# Fitting an antibody to an acidic, loop-rich site on a Nocardia protein

A surface made mostly of loops, with carboxylates and amides scattered around a few greasy side chains, is awkward to bind. Polar groups give up water when covered and need new partners, while nonpolar patches need a close fit. An antibody Fv faced this problem on a peptidase inhibitor family I36 protein from Nocardia, whose sequence here may be a single domain. All structures and binding outcomes below came from calculation rather than experiment.

The target: MMSVRRILAALTVAAAAATTGTVLYAAPAAAQPCPEGKLCLWVDPDAGGRALTLGAGQNIAGLEQPYFQNVNSLFNNTDENVCFYTDPDFTGDSVGVAGHQFIGDTETELPIGSNISSVRWETC

The starting Fv: VH: EVQLVESGGGLVQPGGSLRLSCAASGFTLSSYRMSWVRQAPGKGLEWVATIERSGLRTYYLDSVKGRFTISRDSSKNTLYLQMNSLRAEDTAVYYCAPDPRYENQYWGQGTLVTVSS VL: DIQMTQSPSSLSASVGDRVTITCKASQNIYMGLAWYQQKPGKAPKTLIYLLNQLDTGVPSRFSGSGSGTDFTLTISSLQPEDFATYFCLQFFNYPLTFGQGTKVEIK

Here is the predicted structure of the unmutated complex.
């Protein structure tokens, strides 16, 4: 079974130039593991491994295994801002992720790395 | 089939330096948060340092900060601990191991560092 | 820093006994706890990762439990190979800190 990560990566690398980019955006169809209106968290980079799917507005005061301080990629496929915290109960250091943002590797793209323990739907 | 093999320990004078290696086989070392843990003779376990999967963030026991550096070489699938300005209290067996948030935990057999004049 | 206080420091037990070892954290560590077994002259062995998950190949007589600051390793029916020293570790926050160990001896 081909992982969602491989298909997403192939499509998201598409060129920005108008003539070269348009066909390559046809579908992150393997990305359908994260439906519109959902936040998806993965244990591996590039949408790999186990996925946790949350609805917009669904706050999580304490991530459970295997996601506790082990979120390595994520996709905010909602229209809302979401904040990730290093400690449970929406405490510790935080980072905001705007709607429709894909983070392929939290350890290289977020200041808090993969050390996410709680999730709250707000601007931070 | 999974193995972690530490090496590079030995006898060194106070103020000296050693570089420990932890060679991994059967898995990709850079896919995991990895730690060095030490045990002084007759004592309990003490965490020394951790490196994150990306290598961008590293963490150290306060007493070794500025003296020890954790690093890795992904092309050799090997974790390192560079130990400078060694002190008698650094005498211990040094182990490498993945962080305990992962399943399938492995430990090497350790390498002895003795710091004495 | 988070301090881990392990109890008891040692205990004597017979084969077949139910053994409990506790760790108390100086603050809430949530799921960030692990348990290790170490026999004399050997490297540690992970028993339990992420609070209550048995590592591969660990017998089902071992279990981890707890919440907040109070955690327990239980051996439901002690076997001859279980006489060893046991350590807890918190990995919720740096620096990572071990409990001081519990030696389980033959009565």
């Amino acid at each position: 079974m081909m992982s969602v990560r491989r298909i997403l990566a192939a499509l998201t690398v598409a060129a920005a130039a108008a003539t070269t980019g348009t066909v390559l955006y046809a579908a992150p169809a393997a990305a359908q593991p994260c439906p519109e209106g959902k936040l998806c968290l993965w244990v591996d980079p590039d949408a790999g491994g186990r996925a946790l799917t949350l609805g917009a507005g669904q706050n999580i005061a304490g991530l459970e295994q295997p996601y506790f301080q082990n979120v390595n990629s994520l996709f905010n496929n909602t229209d809302e801002n979401v904040c990730f915290y290093t400690d449970p109960d929406f405490t510790g250091d935080s980072v905001g992720v705007a709607g429709h943002q894909f983070i392929g590797d939290t350890e290289t793209e977020l200041p808090i790395g993969s050390n996410i323990s709680s999730v709250r739907w707000e601007t931070c | 089939e999974v193995q972690l093999v530490e090496s590079g320990g030995g006898l060194v004078q106070p103020g000296g330096s050693l570089r420990l290696s932890c060679a991994a086989s059967g898995f990709t070392l850079s896919s995991y948060r990895m730690s060095w843990v030490r045990q002084a003779p007759g004592k309990g376990l003490e965490w020394v340092a951790t490196i994150e999967r990306s290598g961008l963030r590293t963490y150290y026991l306060d007493s070794v900060k500025g003296r020890f550096t954790i690093s890795r070489d992904s092309s050799k699938n090997t974790l390192y601990l560079q130990m400078n300005s060694l002190r008698a209290e650094d005498t211990a067996v040094y182990y490498c191991a993945p962080d305990p948030r992962y399943e399938n935990q492995y430990w090497g057999q350790g390498t002895l560092v003795t710091v004495s004049s | 820093d988070i301090q881990m206080t392990q109890s008891p420091s040692s205990l004597s037990a017979s084969v077949g006994d139910r053994v409990t070892i506790t760790c108390k954290a100086s603050q809430n560590i949530y799921m960030g706890l692990a348990w290790y077994q170490q026999k004399p002259g050997k490297a540690p062995k992970t028993l339990i990762y992420l609070l209550n998950q048995l590592d591969t190949g660990v017998p089902s007589r071992f279990s981890g439990s707890g919440s907040g600051t109070d955690f327990t390793l239980t051996i439901s029916s002690l076997q001859p190979e279980d006489f060893a020293t046991y350590f807890c570790l918190q990995f919720f926050n740096y620096p990572l800190t071990f409990g001081q160990g519990t030696k389980v001896e033959i009565k």

Residues are numbered sequentially along each chain, not by an antibody scheme. Each mutant was made from, and compared with, the best design so far: the incumbent.

## Heavy-chain serine 54 to tryptophan and leucine 56 to aspartate; light-chain tyrosine 30 and methionine 31 to valine

In heavy-chain CDR-H2, Ser54 lay against target Glu107, hydrogen bonding through backbone, and Leu56 rested on Thr108. In light-chain CDR-L1, Tyr30 touched target Phe68 and Pro88 and hydrogen bonded to Asp89, while Met31 met Glu64, Gln65 and Phe68.

The mutant greatly underperformed in silico and had no reliable pose. Added bulk and negative charge near target Glu107 were plausible culprits, but the four replacements could not be separated.

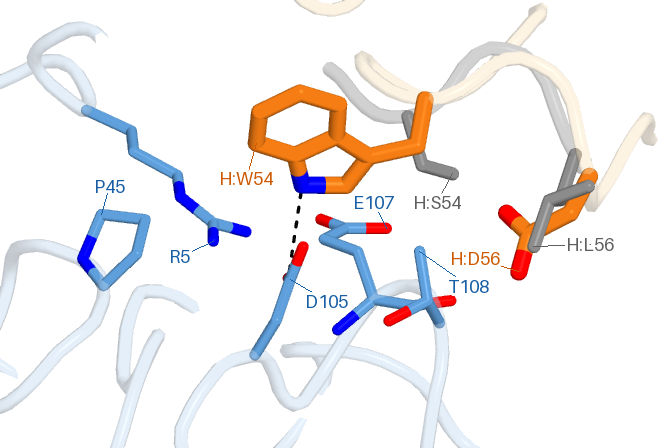
Heavy-chain serine 54 to tryptophan and leucine 56 to aspartate near target Glu107 and Thr108, with old side chains gray, new ones orange and target residues blue. These views use one predicted model apiece and draw its polar contacts as dashes; a bond that most other predictions lack is treated as absent in the text.

## Heavy-chain arginine 57 to tyrosine

Arg57, in CDR-H2, hydrogen bonded to the backbone of target Glu107.

This replacement alone brought a large predicted loss. No convincing complex emerged, perhaps because a rigid, neutral ring could not mimic a long, flexible cation.

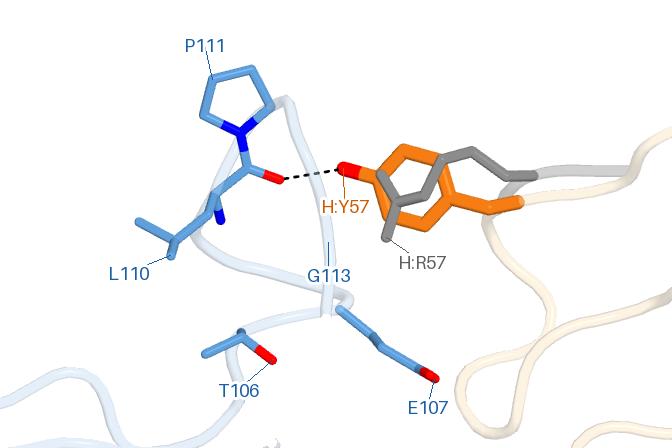
Heavy-chain arginine 57 to tyrosine near target Thr106, Glu107 and Pro111.

## Heavy-chain leucine 56 and arginine 101 to glycine

Leu56 covered target Thr108, and Arg101, in CDR-H3, hydrogen bonded to the backbone of target Gln69.

The pair was predicted to be strongly deleterious, leaving the binding mode uncertain. Glycine removes side-chain contacts and loosens loops, and either effect could have mattered.

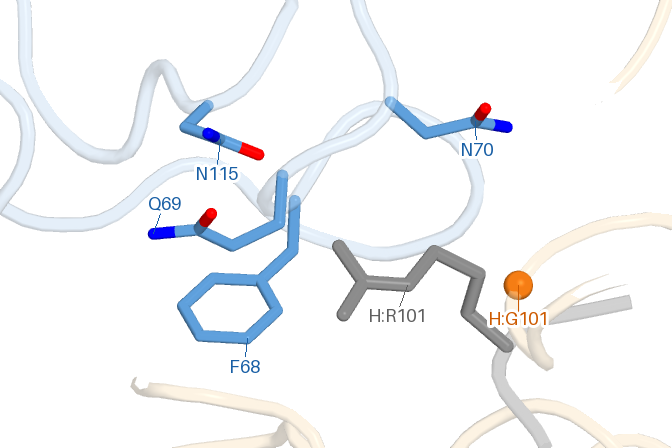
Heavy-chain arginine 101 to glycine near target Phe68, Gln69 and Asn70.

## Heavy-chain arginine 53 to lysine; light-chain tyrosine 30 to phenylalanine, glycine 32 and phenylalanine 91 to leucine

Heavy-chain Arg53, in CDR-H2, formed salt bridges with target Asp105 and Glu107 and hydrogen bonded to Asn72. Light-chain Tyr30 touched target Phe68, Pro88 and Asp89; Gly32 grazed Phe68, and Phe91, in CDR-L3, brushed Gln69.

The result was a far poorer predicted binder, with no trustworthy pose. Lysine kept the charge but perhaps could not serve several partners as arginine's broad guanidinium group had. The light-chain replacements may also have contributed.

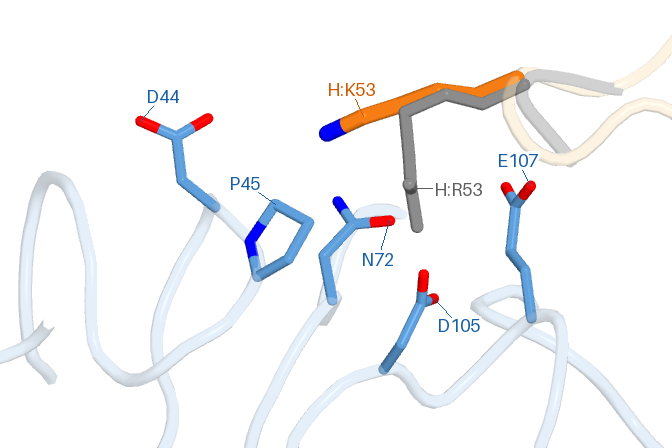
Heavy-chain arginine 53 to lysine, overlaid on the earlier pose, near target Asn72, Asp105 and Glu107.

## Heavy-chain arginine 53 to leucine; light-chain tyrosine 30 to tryptophan, leucine 50 to proline and phenylalanine 91 to leucine

These replacements revisited heavy-chain Arg53 and light-chain Tyr30 and Phe91, with the contacts just described. Light-chain Leu50, in CDR-L2, only skimmed target Gln65 and Phe68.

A large predicted loss followed, and the Fv could not be placed reliably. Leucine cannot form salt bridges, and proline may have distorted its loop. Both mutants lacking heavy-chain Arg53 also lacked light-chain Phe91, so blame stayed unassigned.

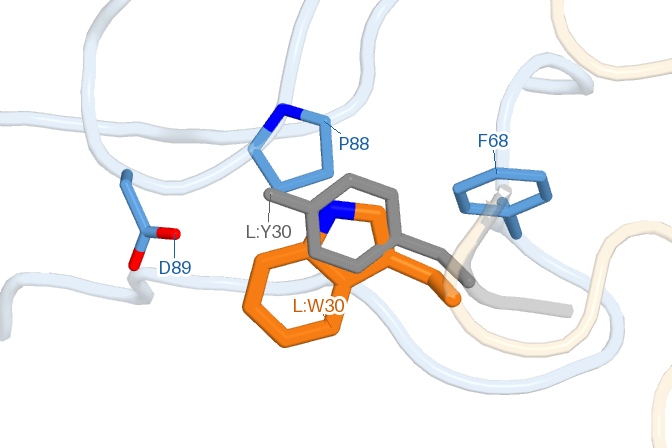
Light-chain tyrosine 30 to tryptophan, overlaid on the earlier pose, near target Phe68, Pro88 and Asp89.

## Light-chain tyrosine 30 to tryptophan and phenylalanine 92 to leucine

Both rings rested on target Phe68 and Pro88. Tyr30 also bonded to target Asp89, and Phe92, in CDR-L3, touched Asp87.

The change was predicted to be about neutral, so the incumbent stayed. Both new side chains still covered target Phe68 and Pro88; Trp30 also reached Ala61 and Gly62, and Leu92 made a backbone hydrogen bond with Gln69. These additions may have offset lost contacts with target Asp87, Asp89 and Gln65.

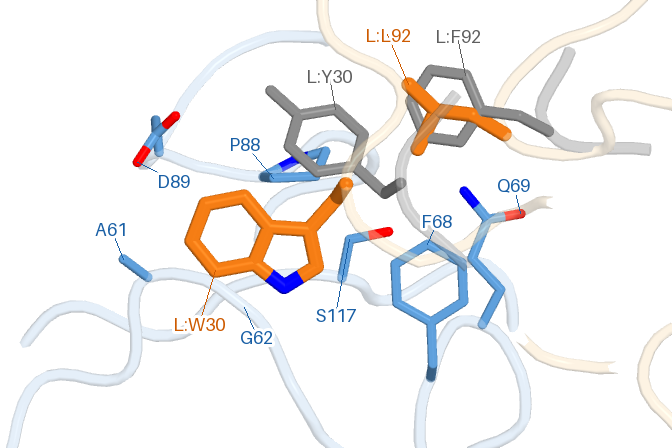
Light-chain tyrosine 30 to tryptophan and phenylalanine 92 to leucine near target Phe68, Gln69 and Pro88.

## Light-chain methionine 31 to glutamate and asparagine 93 to lysine

Met31 lay across target Glu64, Gln65 and Phe68, while Asn93, in CDR-L3, scarcely reached Asp87.

This mutant outperformed in silico and became the incumbent. Glu31 hydrogen bonded to the backbone of target Gln65, and Lys93 formed a salt bridge with Asp87. Better polar pairing probably helped, though neither replacement was tested alone.

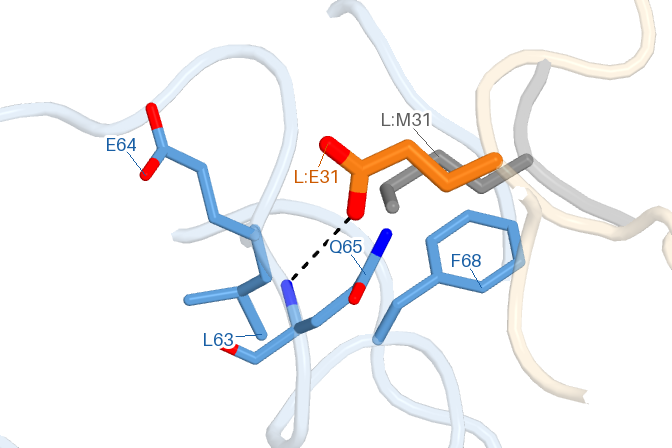
Light-chain methionine 31 to glutamate near target Glu64, Gln65 and Phe68.

## Heavy-chain arginine 57 to histidine

Arg57 still donated its hydrogen bond to the backbone of target Glu107.

Histidine proved strongly deleterious in the prediction, yielding no dependable pose. Like tyrosine, it is a mostly neutral ring, suggesting that reach, charge or both mattered here.

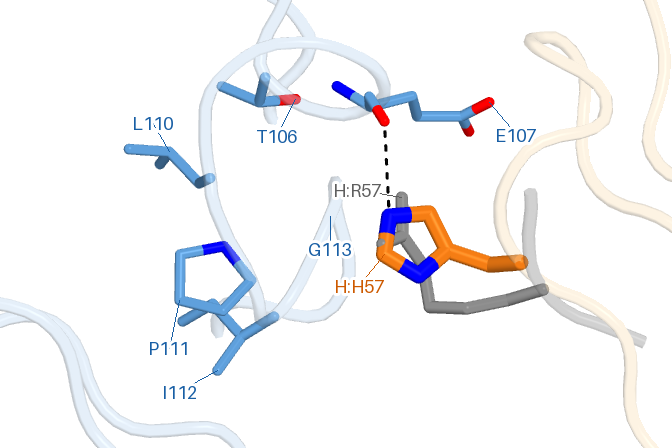
Heavy-chain arginine 57 to histidine near target Thr106, Glu107 and Pro111.

## Light-chain glutamate 31 to glutamine and phenylalanine 92 to lysine

Glu31 bonded to the backbone of target Gln65. Phe92 covered target Phe68 and Pro88 and now shared a backbone hydrogen bond with Gln69.

The mutant was a poorer predicted binder. Gln31 made only glancing contacts. Lys92 kept the packing and paired with target Asp87, but Lys93 lost that partner, so a salt bridge was apparently just relocated while hydrogen bonds disappeared.

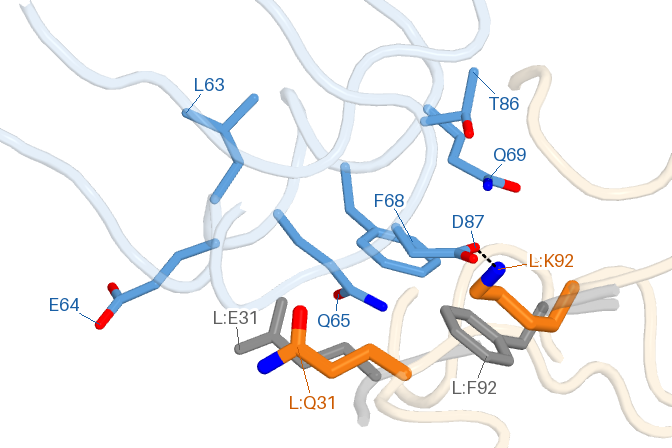
Light-chain glutamate 31 to glutamine and phenylalanine 92 to lysine near target Gln65, Phe68 and Asp87.

## Heavy-chain tyrosine 102 to phenylalanine

Tyr102, in CDR-H3, made only marginal contact with target Asn70.

Removing its hydroxyl gave a predicted loss. Phe102 was just as peripheral, and heavy-chain Arg101 even gained a hydrogen bond to target Gln69, so the contacts did not explain the result.

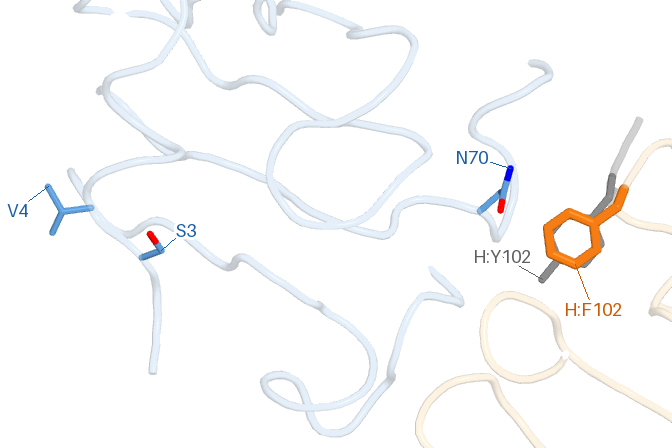
Heavy-chain tyrosine 102 to phenylalanine with target Ser3, Val4 and Asn70.

## Heavy-chain arginine 57 to lysine; light-chain glycine 32 to leucine, tyrosine 49 to glutamine and phenylalanine 92 to asparagine

Heavy-chain Arg57 held the backbone of target Glu107. Light-chain Gly32 grazed target Phe68, framework Tyr49 had no consistent contact, and Phe92 engaged Phe68, Pro88 and Gln69.

Together the replacements underperformed in silico. The pose shifted, with heavy-chain Lys57 bonding to the backbone of target Pro111 instead. Light-chain Leu32 reached target Phe68 and Gln49 stayed clear, but Asn92 merely brushed Gln69. Lost nonpolar packing and the displaced hydrogen bond were both possible causes.

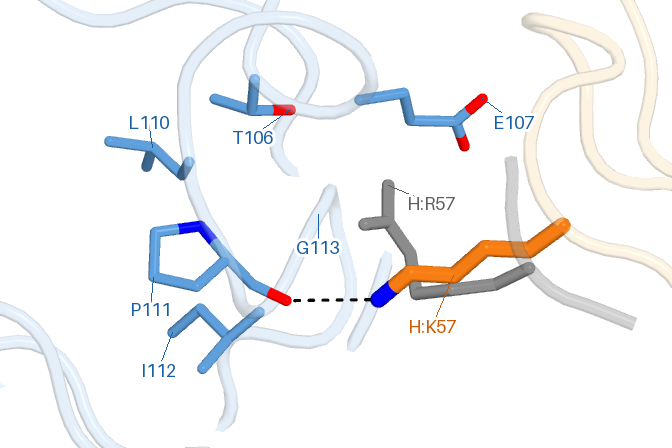
Heavy-chain arginine 57 to lysine near target Glu107, Leu110 and Pro111.

## Light-chain glycine 32 to valine

Lacking a side chain, Gly32 in CDR-L1 hardly met target Phe68.

Valine was predicted to be beneficial and was carried forward. It settled against target Phe68, probably filling a gap, although light-chain Tyr30 lost contact with that ring. Leucine had also reached it in the previous mutant, where other replacements obscured its effect.

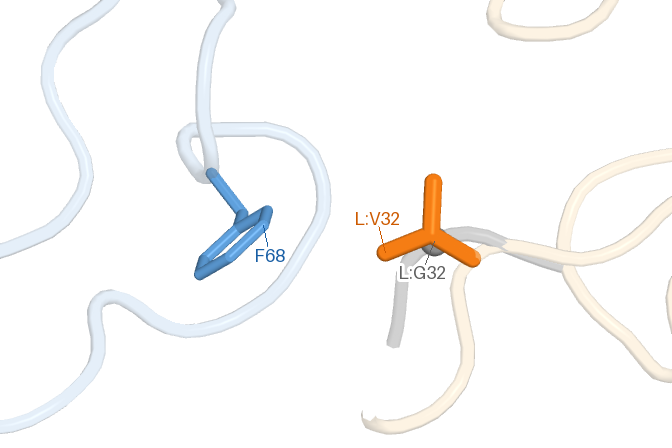
Light-chain glycine 32 to valine beside target Phe68.

## Heavy-chain arginine 33 to lysine, leucine 56 to isoleucine and tyrosine 102 to arginine; light-chain leucine 51 to alanine

Heavy-chain Arg33, in CDR-H1, hydrogen bonded to target Ser114 and Asn115, and Leu56 rested on Thr108. Neither heavy-chain Tyr102 nor light-chain Leu51, in CDR-L2, touched the target consistently.

The combination gave a predicted gain and took over as incumbent. In a shifted pose, heavy-chain Arg102 formed a salt bridge with target Asp44, Ile56 stayed on Thr108, and Lys33 lacked the old hydrogen bonds. Light-chain Ala51 stayed clear, while Tyr30 regained target Phe68 and Phe92 left Pro88. The new charge pair was a plausible contributor, but was never isolated.

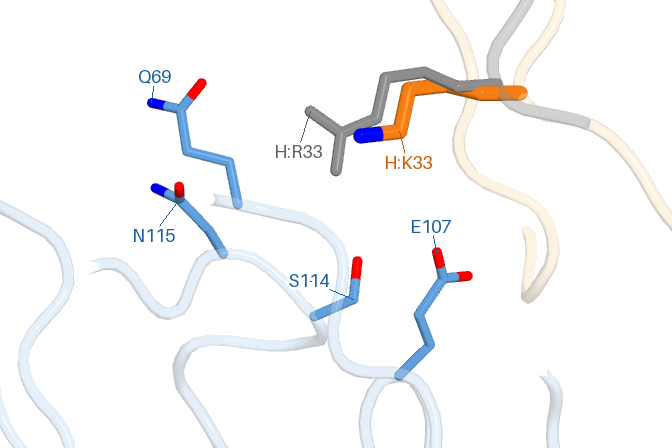
Heavy-chain arginine 33 to lysine near target Glu107, Ser114 and Asn115.

## Heavy-chain isoleucine 56 to lysine

Ile56 sat against target Thr108.

Lysine made a poorer predicted binder, although it kept that contact and added a hydrogen bond to the threonine's backbone. Partly burying a charge may have cost more than the bond returned.

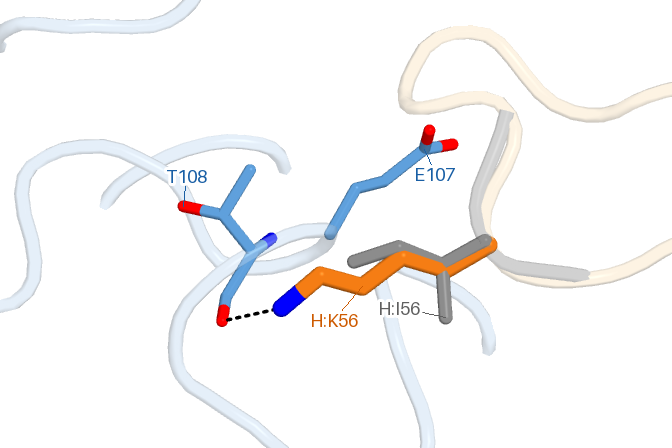
Heavy-chain isoleucine 56 to lysine beside target Glu107 and Thr108.

## What the predictions favor

The best design carried heavy-chain Lys33, Ile56 and Arg102 with light-chain Glu31, Val32, Ala51 and Lys93. It was a far better predicted binder than the start, with a confidently modelled interface.

Its sequence: VH: EVQLVESGGGLVQPGGSLRLSCAASGFTLSSYKMSWVRQAPGKGLEWVATIERSGIRTYYLDSVKGRFTISRDSSKNTLYLQMNSLRAEDTAVYYCAPDPRRENQYWGQGTLVTVSS VL: DIQMTQSPSSLSASVGDRVTITCKASQNIYEVLAWYQQKPGKAPKTLIYLANQLDTGVPSRFSGSGSGTDFTLTISSLQPEDFATYFCLQFFKYPLTFGQGTKVEIK

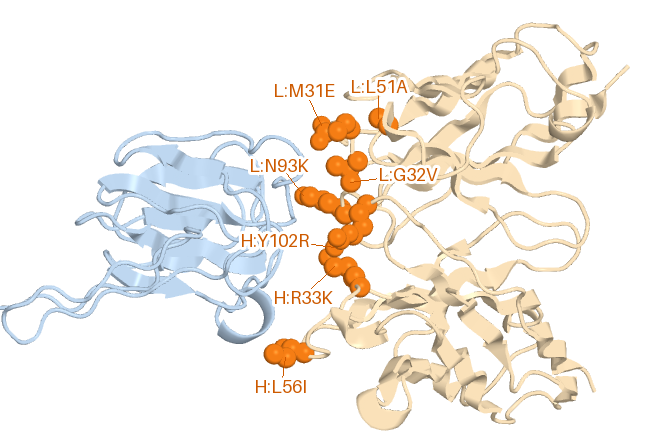
The final complex, with the target pale blue, the binder pale orange and side chains differing from the start as orange spheres.

The predictions favored long cations facing the target's acids: heavy-chain Arg53 at Asp105 and Glu107, Arg57 at the Glu107 backbone, Arg102 at Asp44, and light-chain Lys93 at Asp87. Of these, only Arg57 was supported by single replacements.

Around target Phe68 and Pro88, they favored nonpolar cover from light-chain positions 30, 32 and 92, with the clearest evidence for Val32. Target Thr108 suited an aliphatic residue at heavy-chain 56, while Gln65 and Gln69 took hydrogen bonds from light-chain Glu31 and heavy-chain Arg101, respectively.

The predictions argued against tyrosine or histidine at heavy-chain 57, lysine at 56 and phenylalanine at 102. More tentatively, they discouraged replacing heavy-chain Arg53, cutting Arg101 back to glycine, or making light-chain 92 polar.